Side-chain replacements in a minibinder against a Streptomyces DUF5133 protein

The target is a DUF5133 domain-containing protein from Streptomyces, possibly a single domain of it. Its site is largely helical and mixes charged, polar and hydrophobic side chains.

Target sequence: MLLPRPDTIRTLLARYYELQLEHSQDSHYELQRSLEDVTYTLCVSTGTRTVQDALLAAEAILRTSPTDQQPAFQIPEQRNTPPGPASHPSAP

Starting 89-residue minibinder: PPEWIEEIINQMGKIFDSFGEPDLKEQFKNLAYSAYENGELSVDVLAYIAFKYFNELAELIKNSPEAQKKLFKAMKANLKLIKRIRAQQ

A model of the two together, with the target as the first chain:
């Protein structure tokens, strides 16, 4: 069994969330490709077939990490997609 | 700690202060410093931690459209800082 390291998972999740936020502001094909690449890597790293499943698996891996034990976050399944403000509020 | 860590902690601290969330501010600081002391902190790890706290803030303010707009602006400002620091690495 070859689980990804927690640091690798945190890096991938950070890049996914950042790209989602950027994509919501300015949809460029370069950003779309970058988002697709990170999504693919997340799926491969977690052994899943969709980004939704990848996000759930990634957070489950991190839940066993001492770093992630401090914040009492439970991320609802809807929040595994782009952070809510990036999806809903389109303003400024 | 390196200057870039303090920059992110200070920006996040101002965000938490602006939402009246001193407990989240302390939790974020403690988590960031703990990850640094364990040799686990990179700019990407700290960015991930920041997004977790943005999600917590988003839940707390889900009933306030004005607060939601404020959070979105804070997230964009944080991303701009992260990208600058990443480019300096």
């Amino acid at each position: 069994m070859l689980l990804p390291r927690p640091d690798t998972i945190r890096t991938l999740l950070a890049r996914y969330y950042e790209l989602q936020l950027e994509h919501s502001q300015d949809s460029h094909y370069e950003l779309q490709r970058s988002l697709e690449d990170v999504t693919y890597t997340l799926c491969v790293s977690t052994g899943t077939r969709t980004v939704q499943d990848a996000l759930l698996a990634a957070e489950a891996i991190l839940r066993t990490s001492p770093t992630d034990q401090q914040p009492a976050f439970q991320i609802p399944e809807q929040r595994n997609t782009p952070p809510g403000p990036a999806s809903h509020p389109s303003a400024p | 700690p390196p200057e870039w860590i303090e920059e992110i902690i200070n920006q996040m601290g101002k965000i938490f202060d602006s939402f009246g969330e001193p407990d989240l501010k302390e939790q974020f600081k403690n988590l960031a410093y703990s990850a640094y002391e364990n040799g686990e902190l990179s700019v990407d790890v700290l960015a991930y931690i920041a997004f977790k706290y943005f999600n917590e803030l988003a839940e707390l303010i889900k009933n306030s459209p004005e607060a939601q707009k404020k959070l979105f602006k804070a997230m964009k400002a944080n991303l701009k800082l992260i990208k600058r620091i990443r480019a300096q690495q």

All structures and binding effects described here are computed rather than measured. Each trial modifies the baseline, the best design up to that point, and replacements are carried forward only where stated.

1. In the presence of p.Phe51Tyr/p.Lys52Glu/p.Phe72Tyr, predicted binding appears greatly diminished. In the baseline, binder Phe51 rests against target Tyr17 and Glu18, binder Lys52 against target Phe73, and binder Phe72 against a target patch that includes Leu21 and Gln25. The variant cannot be placed reliably on the target, and no single replacement can be blamed.

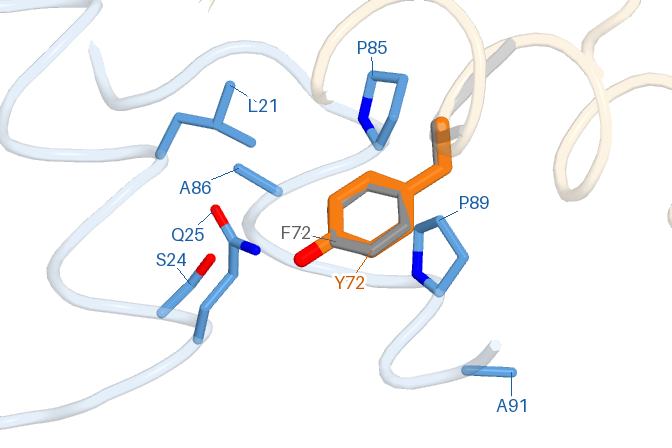
The p.Phe72Tyr variant is laid onto the earlier pose, with the old side chain gray, the new one orange, and target residues including Leu21, Ser24 and Gln25 blue. Only one of the repeated predictions is pictured each time, with dashes for its possible hydrogen bonds; the text goes by what most predictions agree on, which may be fewer bonds.

2. Applied to this binder, p.Asp44Asn is predicted to be highly detrimental to binding. Binder Asp44 touches target Thr11 and forms a salt bridge with target Arg15, whereas the variant has no dependable binding geometry. Asparagine is similar in size but neutral, which suggests that negative charge matters here.

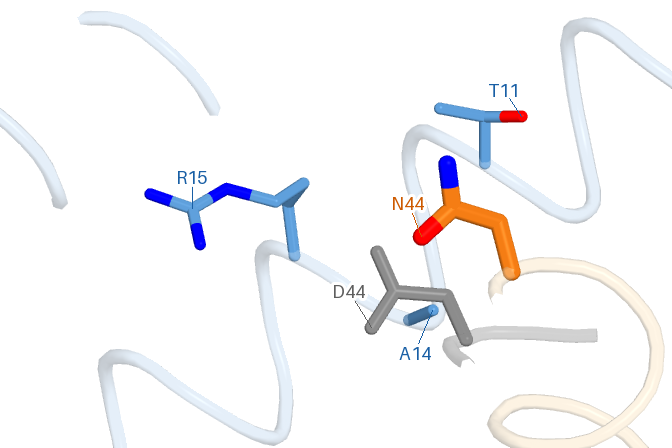
Replacement p.Asp44Asn is shown with target Thr11, Ala14 and Arg15.

3. The binder bearing p.Leu31Val/p.Asp44Tyr/p.Leu79His is expected to stick to the target far worse than the baseline. Originally, binder Leu31 meets target Thr67 and Gln70, and binder Leu79 lies across target Glu18, Leu21 and Glu22. The variant's placement is uncertain. Loss of the binder's charge at position 44 may again contribute, but the effects cannot be separated.

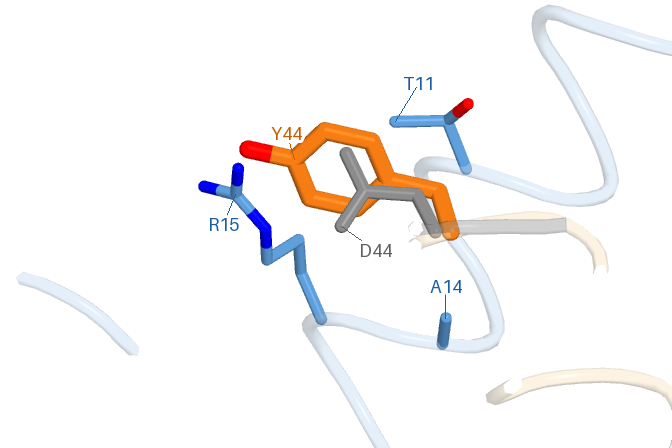
The p.Asp44Tyr variant is laid onto the earlier pose beside target Thr11, Ala14 and Arg15.

4. In the p.Leu31Glu variant, modelled recognition of the target is improved over the baseline. Position 31, in the binder's second helix, leaves target Thr67 and Gln70 and sits near the like-charged Asp68, which does not explain the gain. The binder also shifts: its Lys52 and Tyr53 release target Phe73, and its Phe51 reaches target Leu21, a hydrophobic contact that may help. This variant becomes the baseline.

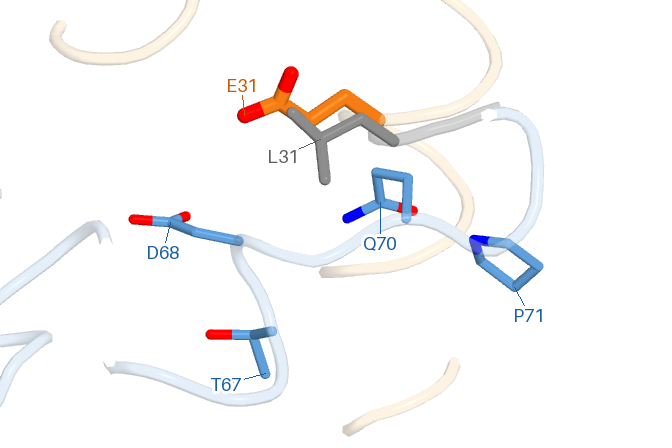
Replacement p.Leu31Glu is shown with target Thr67, Asp68, Gln70 and Pro71.

5. When p.Phe54Ala/p.Ala58Lys/p.Phe72Glu is applied, binding is predicted to strengthen. In the binder's fourth helix, Phe72 leans on target Leu21 and Ser24, whereas Glu72 hydrogen-bonds to target Ser24 and Gln25. Binder Lys76 gains a hydrogen bond to that glutamine, and binder Glu31 no longer sits near target Asp68. Binder positions 54 and 58 make no lasting target contact before or after, so Glu72 is a plausible but unproven cause. All three replacements are carried forward.

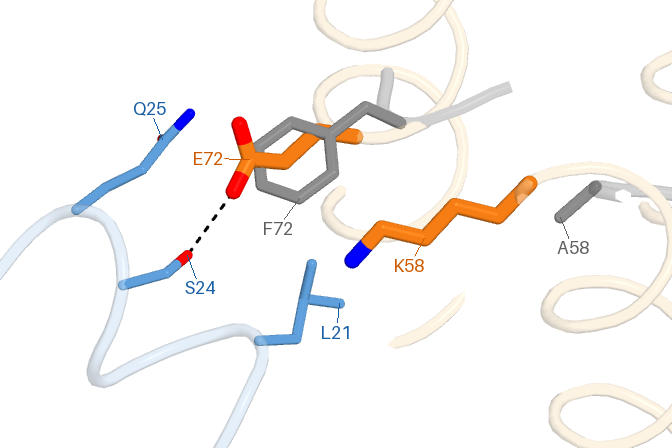
Replacements p.Phe72Glu/p.Ala58Lys are shown with target Leu21, Ser24 and Gln25.

6. In the presence of p.Phe51Tyr, computed binding appears diminished. Phe51, in the binder's third helix, covers target Tyr17, Glu18 and Leu21. As the binder moves, tyrosine hydrogen-bonds to target Glu18 and exchanges Leu21 for Ala14. The new bond apparently fails to compensate for the altered hydrophobic fit.

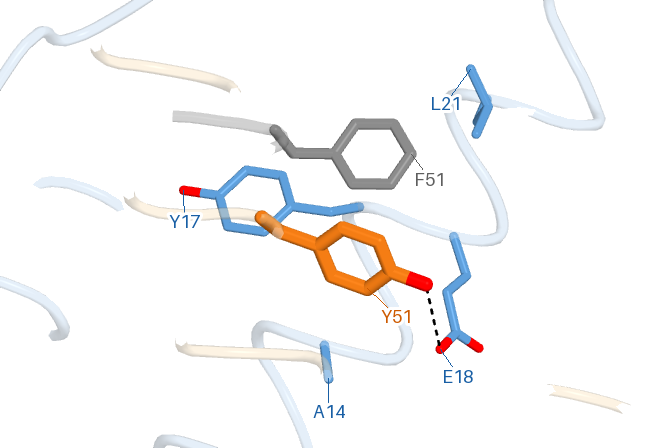
Replacement p.Phe51Tyr is shown with target Ala14, Tyr17, Glu18 and Leu21.

7. Applied to the baseline, p.Asp44Glu/p.Asn55Gly/p.Lys76Ile is predicted to be roughly neutral for binding. Despite a shift, binder Glu44 still meets target Thr11, and binder Gly55 gives up only a marginal contact with target Tyr17. Binder Ile76 stays against target Leu21 and Gln25 without lysine's hydrogen bond. The result is consistent with either acidic residue serving at binder position 44.

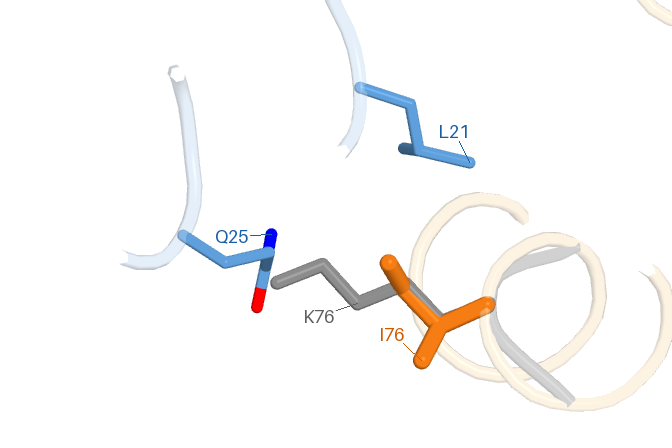
Replacement p.Lys76Ile is shown near target Leu21 and Gln25, with the old binder laid onto the new pose.

8. The binder bearing p.Ala47Glu/p.Lys76Ile/p.Arg86Glu is expected to stick far worse than the baseline. Binder Ala47 only grazes target Ala14 and Glu18, while Glu47 presses against both, bringing like charges together. Binder position 86 loses its salt bridge to target Glu18, although binder Lys83 gains one as the complex rearranges. Binder Ile76 again lacks the hydrogen bond but also occurs in neutral trial 7, so charge mismatch around target Glu18 is the likelier cause.

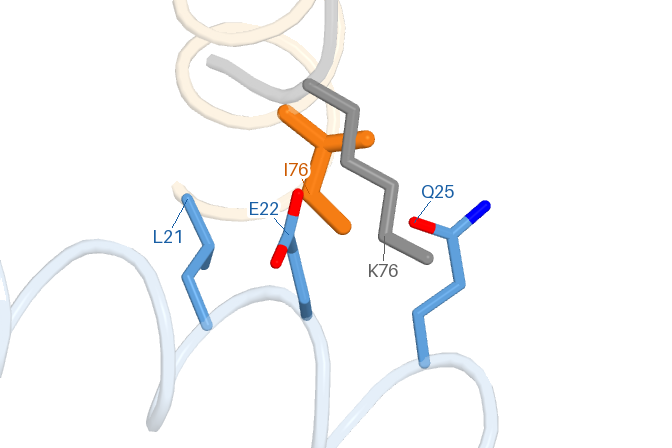
Replacement p.Lys76Ile is shown with target Leu21, Glu22 and Gln25.

9. In the p.Phe51Ile variant, predicted recognition is much poorer than in the baseline. Isoleucine touches target Ala14 and Tyr17 but misses Glu18 and Leu21, and binder Leu79 also loses that leucine. A shorter, branched side chain probably cannot span the surface that the flat ring covers.

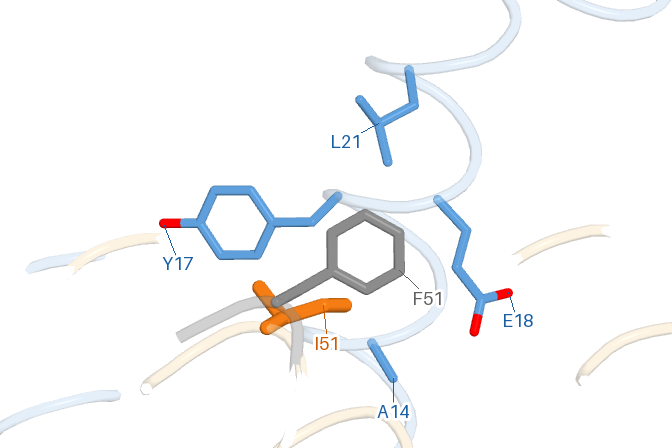
Replacement p.Phe51Ile is shown with target Ala14, Tyr17, Glu18 and Leu21.

10. When p.Leu79Ile is applied, binding is expected to weaken. Both isomers, in the binder's fourth helix, contact target Glu18, Leu21 and Glu22. However, the binder resettles so that its Glu72 gains target Leu21 and its Phe51 loses it. Branching nearer the backbone may therefore act indirectly, by displacing the ring.

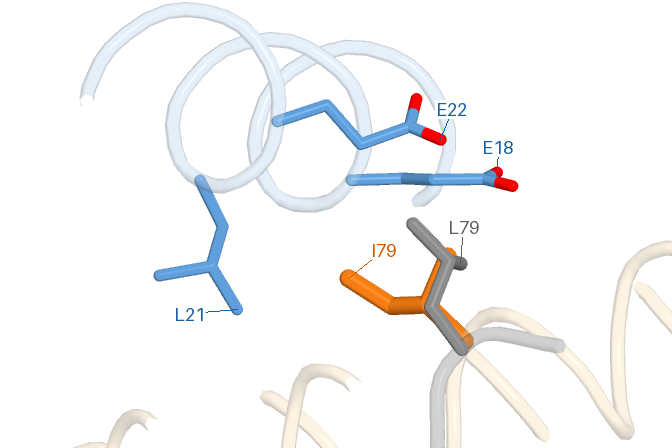
Replacement p.Leu79Ile is shown with target Glu18, Leu21 and Glu22.

11. In the presence of p.Ala47Arg, modelled binding appears essentially unaffected. Unlike alanine, binder Arg47 forms a salt bridge with target Glu18, and a shift brings binder Lys52 and Asn55 onto target Tyr17. Meanwhile, binder Asp44, Glu72 and Lys76 lose interactions with target Thr11, Ser24 and Leu21, respectively. Gains and losses seem to cancel.

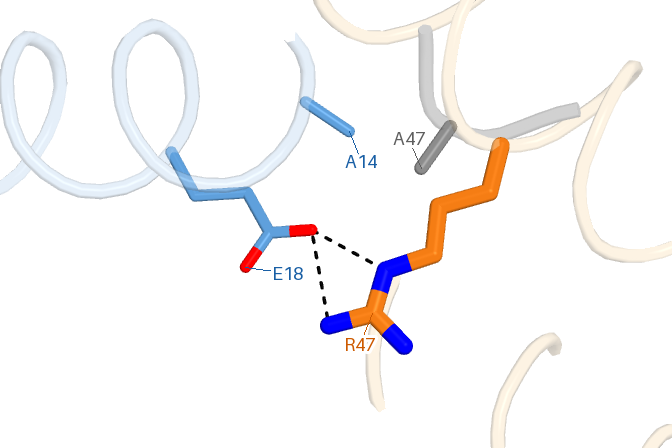
Replacement p.Ala47Arg is shown with target Ala14 and Glu18.

12. Applied to the baseline, p.Lys76Met is predicted to be beneficial for binding. Methionine, in the fourth helix, forgoes the hydrogen bond to target Gln25 but still lies against Leu21 and Gln25 and adds Glu22. Binder Glu72 loses its bond to target Ser24 and gains target Leu21, which binder Leu79 releases. A flexible, nonpolar chain may fit this stretch of helix more closely. This variant becomes the baseline.

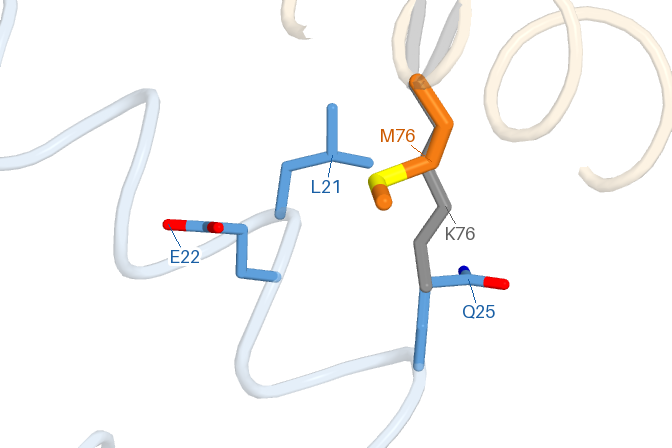
Replacement p.Lys76Met is shown near target Leu21, Glu22 and Gln25, with the old binder laid onto the new pose.

13. The binder bearing p.Val45Thr is predicted to stick about as well as the baseline. Threonine resembles valine in shape and likewise rests on target Arg10. Binder Asp44 trades its salt bridge with target Arg15 for a hydrogen bond to target Thr11, suggesting that this particular bridge is dispensable while the acid remains.

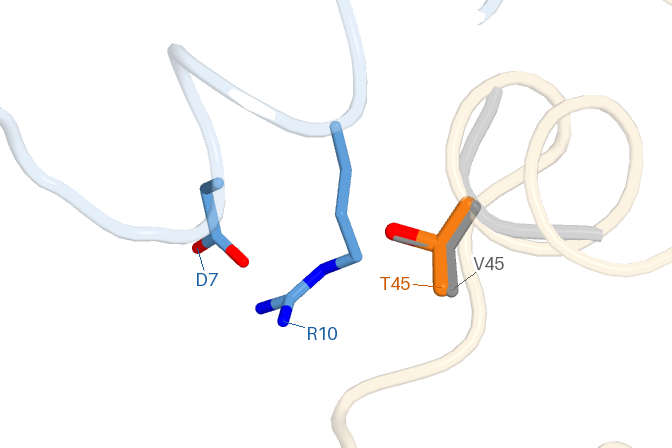
Replacement p.Val45Thr is shown with target Asp7 and Arg10.

14. In the p.Phe51His variant, computed recognition is poorer than in the baseline. The binder changes position, and histidine retains target Tyr17 but loses Glu18 and Leu21. Aromatic character alone seems insufficient when the ring is smaller and more polar.

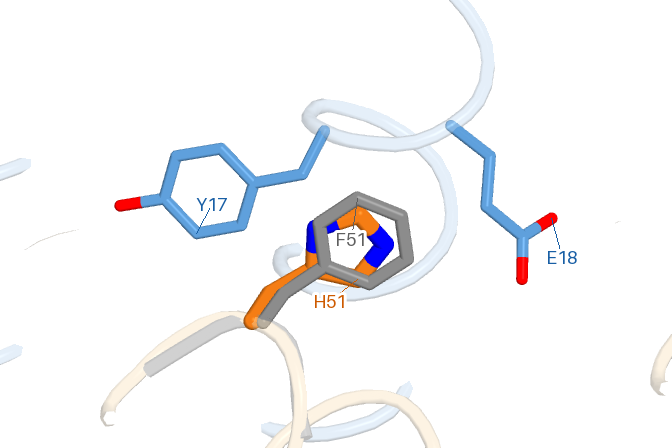
Replacement p.Phe51His is shown near target Tyr17 and Glu18, with the old binder laid onto the new pose.

15. When p.Tyr53Asp is applied, binding is expected to persist largely unchanged. Tyr53, in the binder's third helix, only brushes target loop residues Pro71 and Ala72, and aspartate makes no sustained contact. Binder Tyr48 gains target Tyr17 without evident benefit. The replaced position appears peripheral.

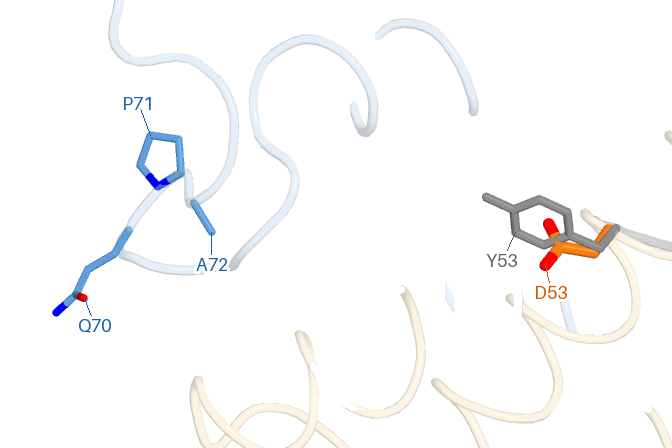
Replacement p.Tyr53Asp is shown with target Gln70, Pro71 and Ala72.

16. In the presence of p.Ile82Leu, predicted binding appears about the same. Either side chain, in the binder's fourth helix, merely skims target Glu18, so this conservative exchange probably has little to disturb.

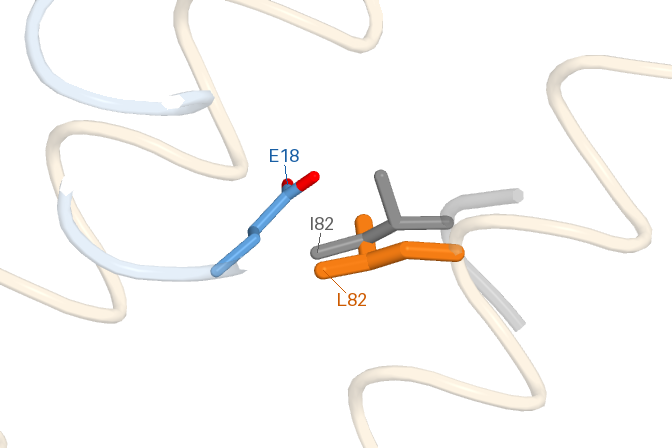
Replacement p.Ile82Leu is shown with target Glu18.

17. Applied to the baseline, p.Asn38Asp/p.Ile61Tyr/p.Met75Phe is predicted to be detrimental to binding. Binder positions 38 and 61 have no persistent target contact in either design, and position 75 remains at the fringe of target Leu21. The binder shifts, but the contacts do not explain the loss.

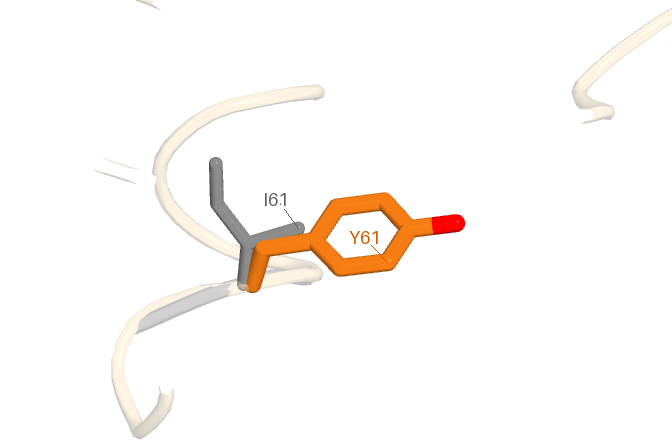
Replacement p.Ile61Tyr is shown with the old binder laid onto the new pose and no target residue near enough to draw.

The best design overall comes from trial 12 and carries p.Leu31Glu/p.Phe54Ala/p.Ala58Lys/p.Phe72Glu/p.Lys76Met. It is predicted to bind far better than the starting design, with a confidently modelled interface.

Final sequence: PPEWIEEIINQMGKIFDSFGEPDLKEQFKNEAYSAYENGELSVDVLAYIAFKYANELKELIKNSPEAQKKLEKAMMANLKLIKRIRAQQ

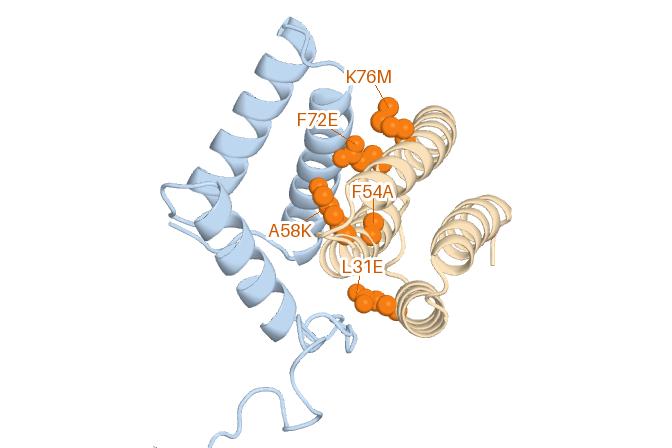
The whole final complex shows the target in pale blue, the binder in pale orange, and side chains that differ from the start as orange spheres.

The predictions favor a binder whose third and fourth helices present a hydrophobic center with polar edges. At the center, binder position 51 prefers phenylalanine, spanning target Tyr17, Glu18 and Leu21, supported by leucine at 79 and methionine at 76. Binder Tyr48, which no trial varies, lies against target Arg10, Leu13 and Leu62 and hydrogen-bonds to Glu59. Valine or threonine serves at binder position 45.

At the edges, the favored binder has an acid at 44 near target Thr11 and Arg15, and retains its own Lys83 and Arg86 opposite target Glu22 and Glu18. Glutamate is preferred to leucine at binder position 31. Binder Glu72 offers a hydrogen bond to target Gln25, although its benefit is not isolated. The predictions argue against removing the binder's charge at 44, using tyrosine, isoleucine or histidine at 51, placing isoleucine at 79 and, less certainly, setting acids beside target Glu18.